# Fitting a minibinder to a bacterial transcriptional repressor

How can a small protein hold a surface that mixes charge with grease? This site on a bacterial transcriptional repressor sets arginines and a lysine among leucines and tyrosines, beside a proline-bearing loop. Covering nonpolar groups generally pays, while taking water away from charged ones carries a cost.

Every structure and outcome here is a prediction, and none rests on a binding measurement.

Target sequence: MTRITQQRSAIEKAFERSKRPLSPGEVLRLAARDVPNINLSTVYRTLKRMQDEGEITPVSVPGEPPRYEPAHVAEHHHHHFHCKKCGRVFDLSGCPTGLARLLPGGFVLENHTLVLHGLCAECA

Starting binder, 76 residues: MLYEDAVRRLRRANDTGDAEIFKQEAFRVGTELLHRHGDSAQEALELVDDGMFQIGHDFEDDSLYNALRAHIQRAA

Structure prediction before any mutation:
């Protein structure tokens, strides 16, 4: 297996193992488990390529750097939780009801995003 | 300085096409983030690195990251 293939595979495994949106720094730390000498520029170039190929997509976290998740995970409408202490972002299932009631009369709700902020179970 | 402000400054500097202008602005942004985050060099560096990735800055090697790390560590 070539070095480039090993590095790409380690990055892909980081997403598979974590099952949550990751920052580039988190990807580096997780991929280093398989490729100890992987560096940040390699991670950035690989993530950029994966994003250009449509394999990962950014997750917006207001006030924070974006995280990244596999595109097939992003295909389902889902929401996120940001832990203020450890910085991890977690996937949430489910969608709140009643959001249209927040709108003035005559407004049409077409889409929404939701990010909750707080402390995860490990940091609480 | 908010993270979104840092991203705007990095993008503006990157759009000049001048590598030295970008480097100096990244140093300034890193110092401002350092002060906002209680002089945590690690946190400031991570935020600048994430911002550079978000704007799609083309990294040929680690020289800019190493210079930025050294700059922020000296300022901490």
């Amino acid at each position: 297996m070539t070095r480039i293939t090993q590095q790409r595979s380690a990055i892909e495994k980081a997403f598979e193992r974590s099952k949550r949106p990751l920052s580039p720094g988190e990807v580096l730390r997780l991929a280093a488990r398989d490729v100890p000498n992987i560096n940040l520029s390699t991670v950035y170039r690989t993530l950029k390529r994966m994003q250009d190929e449509g394999e990962i997509t950014p997750v917006s976290v207001p006030g924070e750097p974006p995280r990244y998740e596999p595109a097939h995970v992003a295909e389902h409408h889902h929401h996120h939780f940001h832990c203020k202490k450890c910085g991890r972002v977690f996937d949430l299932s489910g969608c709140p009801t009643g959001l249209a009631r927040l709108l003035p009369g005559g407004f049409v709700l077409e889409n929404h995003t939701l990010v909750l902020h707080g402390l995860c179970a490990e940091c609480a | 300085m908010l993270y979104e402000d840092a991203v705007r400054r990095l993008r503006r500097a990157n759009d000049t096409g001048d590598a030295e202008i970008f480097k100096q602005e990244a140093f300034r942004v890193g110092t401002e983030l350092l002060h906002r985050h209680g002089d945590s060099a690690q946190e400031a560096l991570e935020l600048v690195d994430d911002g550079m990735f978000q704007i799609g800055h083309d990294f040929e090697d680690d020289s800019l990251y190493n210079a930025l790390r050294a700059h922020i560590q000296r300022a901490a």

Each design makes one mutation in the parent sequence, meaning the best binder so far. Residues belong to the binder unless identified as the target's.

## D62→H

Q: Does D62→H hurt or help predicted binding?

A: It hurts badly. In helix 4, D62 rests against target N39 and hydrogen-bonds to both the backbone and side chain of target S41. With histidine, the binder cannot be placed reliably. A compact carboxylate probably accepts those bonds in a way the larger ring cannot.

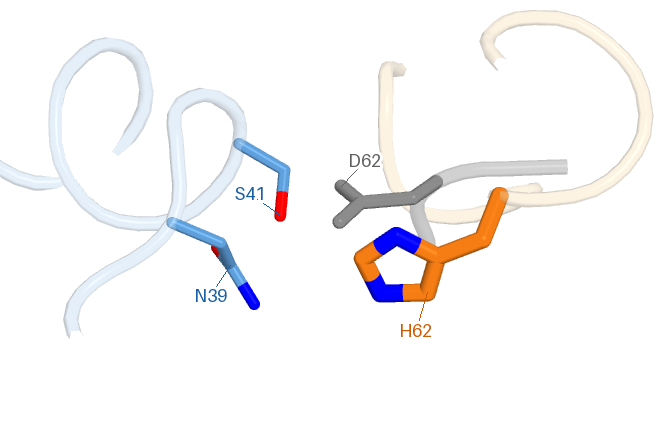
D62→H beside target N39 and S41, with the old side chain gray, the new one orange and target residues blue. Only one of the repeated predictions is pictured each time, with dashes for its possible hydrogen bonds; the discussion ignores those that don't recur across predictions.

## D61→L

Q: Would D61→L loosen the binder's grip?

A: Yes, predicted binding is far weaker. Loop residue D61 only grazes target S41 and R45, yet the leucine design has no dependable docking arrangement. Direct contacts explain little here; perhaps aspartate supports the loop's shape or complements the nearby positive charge.

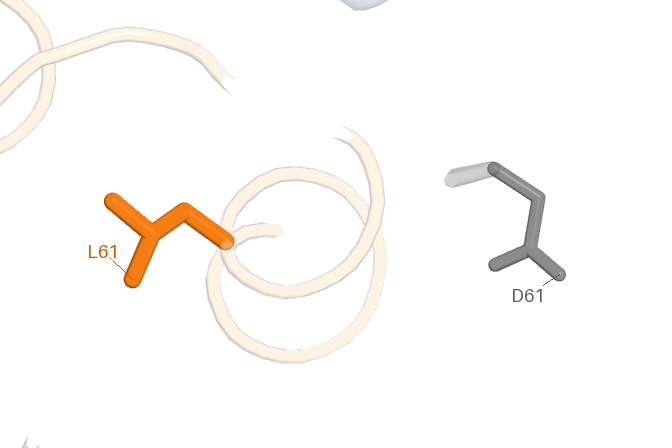
D61→L, with the variant laid onto the parent's pose.

## I55→V

Q: Does I55→V leave affinity unchanged?

A: No, predicted affinity rises greatly, and this design becomes the parent sequence. Neither residue at this helix 3 position keeps contact with the target. Elsewhere, Q54 gains a hydrogen bond to target Y68, and D62 a salt bridge to target R45. The backbone hydrogen bond to target Y44 passes from D49 to D50, while F53 leaves target P24 and L47. Trimming a methylene may let the helix settle differently.

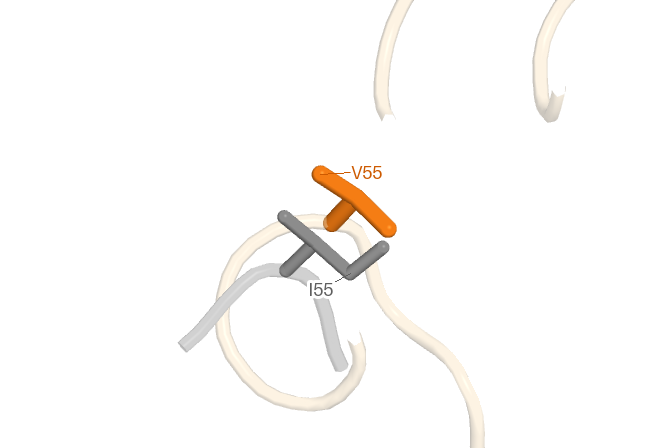
A close view of I55→V.

## Q54→Y

Q: A quick check on Q54→Y: gain, loss, or wash?

A: A large predicted loss. Q54, in helix 3, lies against target P66 and hydrogen-bonds to target Y68. Tyrosine leaves the binder's position uncertain, possibly because its rigid ring is too bulky for that space.

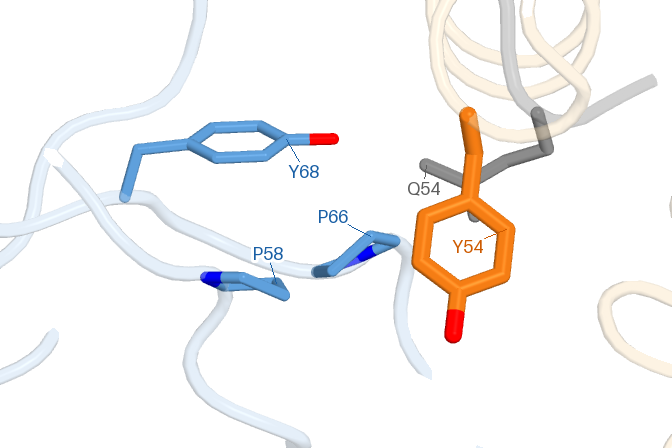
Q54→Y with target P58, P66 and Y68.

## E46→D

Q: Does E46→D tend to improve or spoil binding?

A: It is predicted to spoil it severely. From helix 3, E46 forms a salt bridge with target R29. Aspartate loses that bridge and merely brushes target Y44. Since the charge is unchanged, side-chain length is the likelier issue.

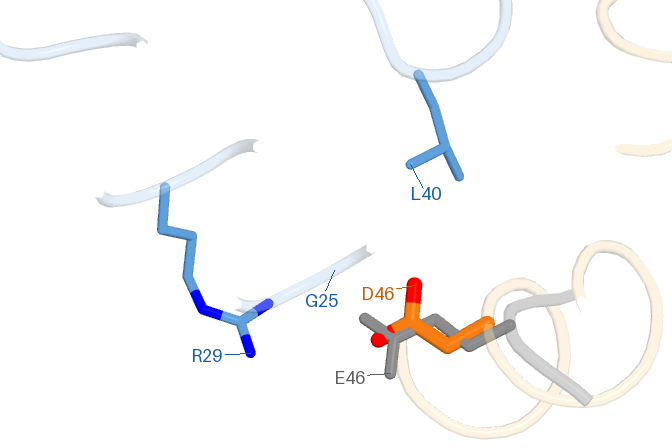
E46→D with target G25, R29 and L40.

## F59→I

Q: Does F59→I help or hurt?

A: It greatly hurts modelled binding. Loop residue F59 sits against target S41 and Y44, while its backbone hydrogen-bonds to target R45. Isoleucine yields no convincing complex, suggesting that a branched aliphatic group cannot replace a flat aromatic face here.

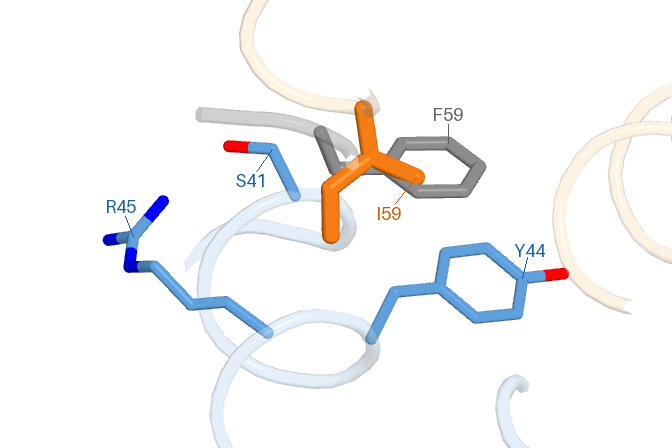
F59→I with target S41, Y44 and R45.

## F53→Q

Q: Would F53→Q weaken the binder's hold?

A: Yes, the prediction is much weaker binding. F53 projects from helix 3 onto target Y44 and K48, and with glutamine no trustworthy placement emerges. A polar amide is probably a poor cover for the tyrosine ring and the lysine's hydrocarbon stem.

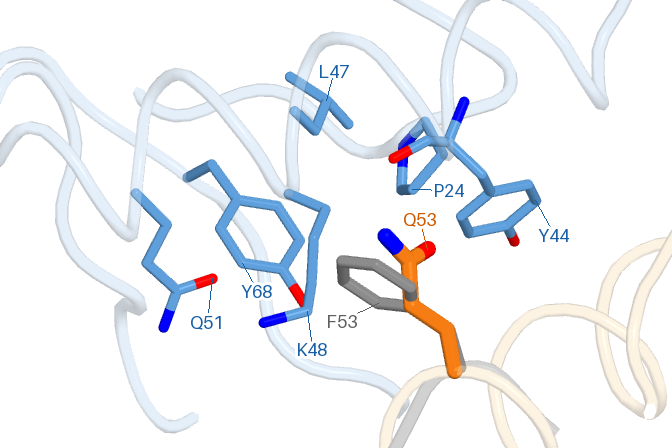
F53→Q laid onto the parent's pose, with target residues including Y44, L47 and K48.

## D49→W

Q: Does D49→W leave affinity intact?

A: No, computed affinity drops. Aspartate and tryptophan both meet target L40 and Y44 from helix 3, so the contacts alone do not explain the loss. The large indole may fit awkwardly.

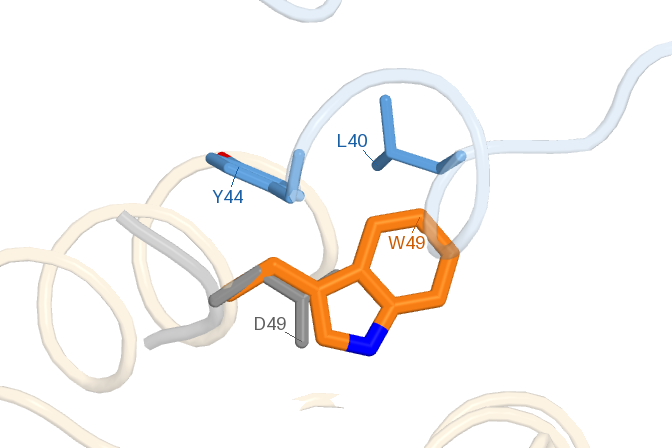
D49→W with target L40 and Y44.

## E4→T

Q: Is E4→T a gain, a loss, or a wash?

A: A predicted gain, and it joins the parent sequence. In helix 1, E4 touches target G63 and hydrogen-bonds to its backbone, whereas threonine scarcely reaches it. Meanwhile, F53 regains target L47, and Q54 loses its hydrogen bond to target Y68. The cause is unclear, though removing a negative charge near target E64 could help.

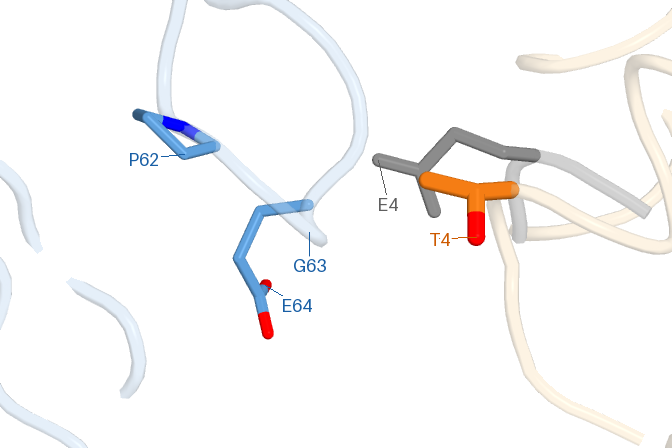
E4→T with target P62, G63 and E64.

## D49→L

Q: Would you expect D49→L to improve or spoil binding?

A: It improves predicted binding and is carried forward. In the parent sequence, D49 touches only target Y44, while leucine also reaches target L40. Along helix 3, L45 now meets target L40, F53 meets target Q51, and the backbone bond to target Y44 moves from D50 to E46. This nonpolar patch plausibly prefers an uncharged neighbor of modest size.

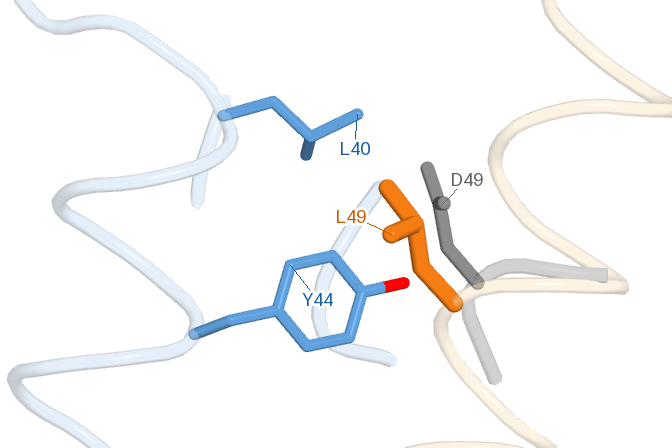
D49→L with target L40 and Y44.

## L49→A

Q: Does L49→A hurt or help binding?

A: Neither, by prediction, so leucine stays. Alanine keeps contact with target Y44, but positions 45 and 49 both release target L40. F53 also leaves target Q51 and F59 stops pressing on target R45, while D50 regains its backbone bond to target Y44. Leucine's earlier benefit may therefore owe more to removing aspartate than to adding contact.

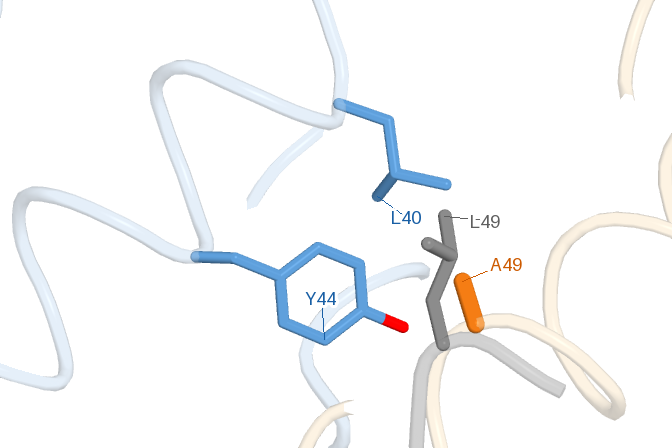
L49→A with target L40 and Y44.

## E60→W

Q: Would E60→W hurt the binder's grip?

A: Yes, binding is expected to weaken. Loop residue E60 leans on target R45 and forms a salt bridge with target R49. Tryptophan finds no lasting partner, and F59 loses its backbone bond to target R45. An acid seems better suited to these arginines.

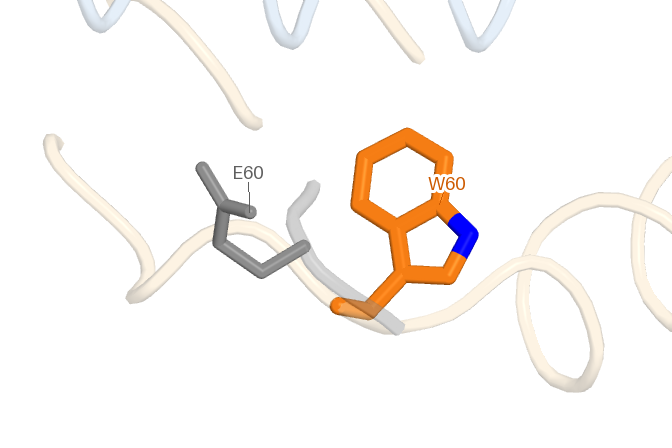
E60→W, with the parent binder laid onto the new pose.

## F59→W

Q: Does F59→W preserve affinity?

A: Yes, predicted affinity is about the same, and the parent sequence keeps phenylalanine. Tryptophan retains the loop's contacts with target Y44 and R45, including the backbone hydrogen bond, and adds target K48. Set beside the isoleucine result, this suggests that an aromatic face matters more than its exact size.

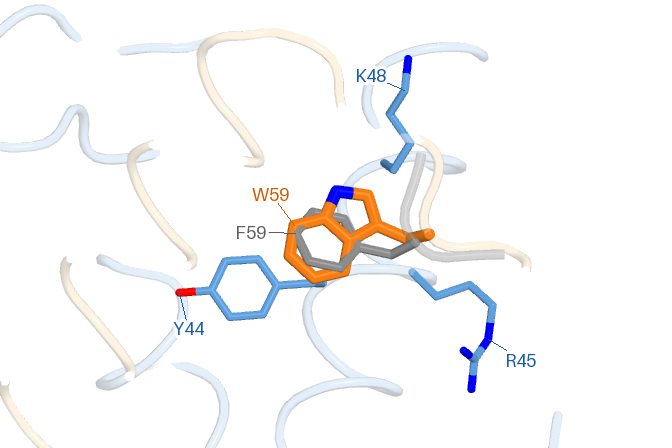
F59→W with target Y44, R45 and K48.

## G56→Q

Q: What about G56→Q: gain, loss, or wash?

A: A computed wash, so glycine remains. G56, in the loop, only skims target K48. Glutamine hydrogen-bonds to that lysine, but F59 loses its backbone bond to target R45. The two effects may cancel.

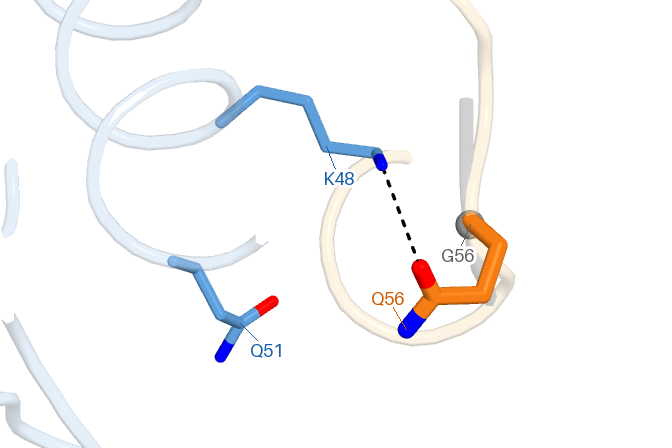
G56→Q with target K48 and Q51.

## E46→Q

Q: Can you tell whether E46→Q improves or spoils binding?

A: It seems to do neither in the prediction, and E46 stays. Glutamine gives up the salt bridge to target R29 but keeps the backbone bond to target Y44. Compare aspartate, which preserves charge, shortens the chain and fares far worse. Length appears to count for more than charge here.

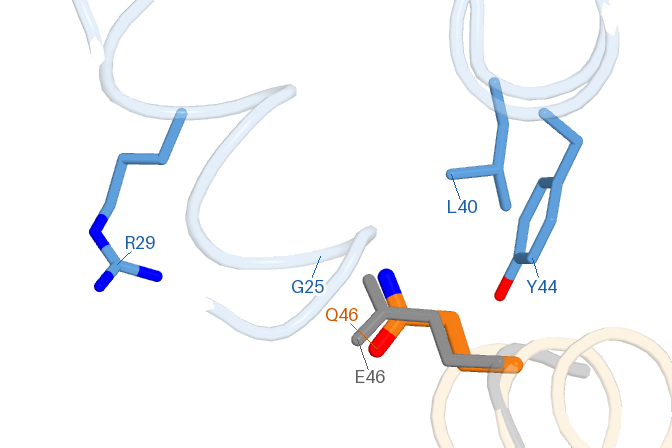
E46→Q with target G25, R29, L40 and Y44.

## F53→Y

Q: Does F53→Y help or hurt binding?

A: Neither; predicted binding is similar, and F53 stays. Both rings lie against target Y44, L47, K48 and Y68. Tyrosine adds hydrogen bonds to target Q51 and the backbone of target L47 and K48. The ring probably does the main work, with the new bonds only repaying the cost of taking the hydroxyl out of water.

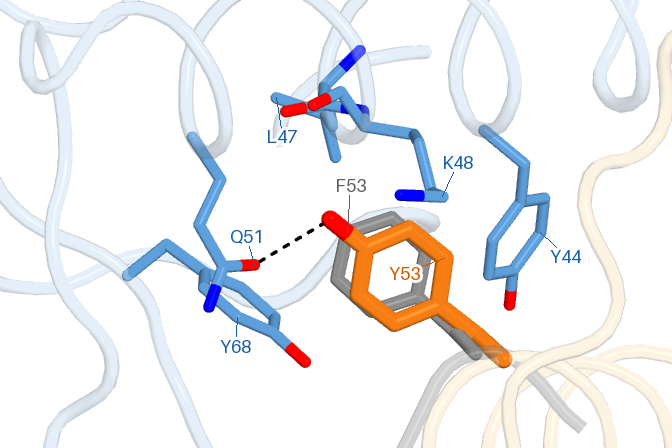
F53→Y with target Y44, L47, K48, Q51 and Y68.

## Y3→M

Q: Would Y3→M weaken the grip?

A: Yes, modelled binding falls sharply. From helix 1, Y3 spans target E64, P65 and P66, while methionine hardly touches target P65. D50 also loses that proline and trades its side-chain bond to target Y44 for a backbone one. Aromatic rings stack well on prolines, which may be what the flexible methionine misses.

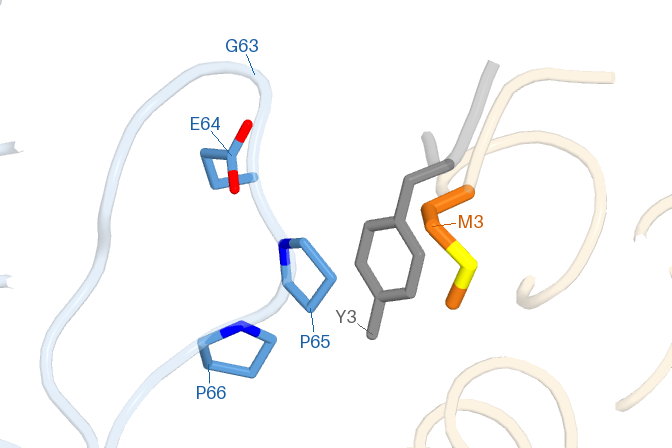
Y3→M with target G63, E64, P65 and P66.

## H57→E

Q: Does H57→E leave affinity intact?

A: Yes, predicted affinity holds steady, and the parent sequence is unchanged. Both residues at this loop position make only glancing contact with target K48, and F53 loses target Q51 at no evident cost. Simply placing an acid near a lysine does not ensure a salt bridge.

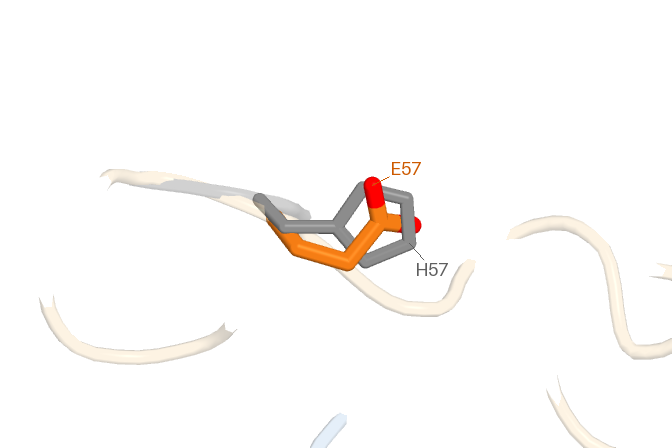
A close view of H57→E.

## Y3→V

Q: A quick check on Y3→V: gain, loss, or wash?

A: A predicted loss, so tyrosine stays. Valine still rests on target P65 but gives up target E64 and P66. As with methionine, hydrophobicity alone seems a poor substitute for the broad ring.

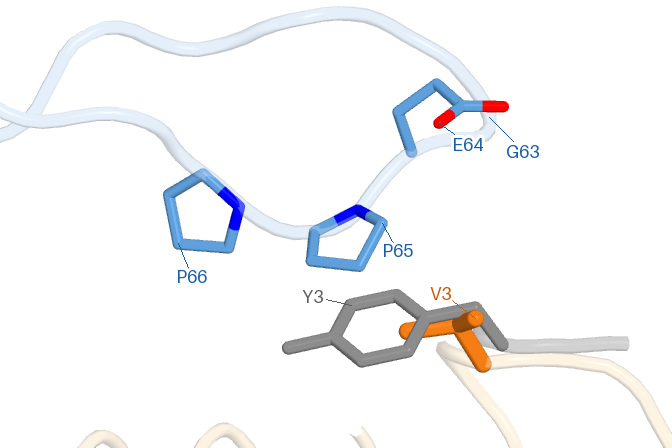
Y3→V with target G63, E64, P65 and P66.

## What the target asks of a binder

The best design is I55→V + E4→T + D49→L. It is predicted to bind far better than the start, and its interface is modelled with confidence.

Final sequence: MLYTDAVRRLRRANDTGDAEIFKQEAFRVGTELLHRHGDSAQEALELVLDGMFQVGHDFEDDSLYNALRAHIQRAA

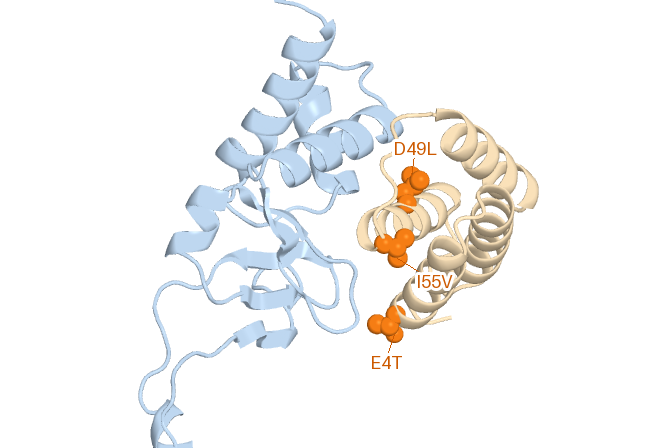
The final complex, with the target pale blue, the binder pale orange and side chains that differ from the start as orange spheres.

The predictions favor three aromatic anchors. Y3 covers the target's E64–P66 loop, F53 lies among target Y44, L47, K48, Q51 and Y68, and F59 meets target Y44 and R45. Tyrosine serves about equally at 53, as does tryptophan at 59, but every nonaromatic replacement tried at these anchors fares worse.

They also favor an acidic stretch: E60 paired with target R49, D62 with target S41 and R45, and D61 between them despite its slight contact. Position 46 appears to need the length of glutamate or glutamine. Position 49 suits leucine or alanine against target Y44, and position 54 prefers glutamine to tyrosine beside target P66. V55 and T4 are favored even with little or no direct contact.

The changes to avoid, on these predictions, are removing the anchor rings, replacing the acids at 60–62, shortening residue 46, and putting large rings at 49 or 54.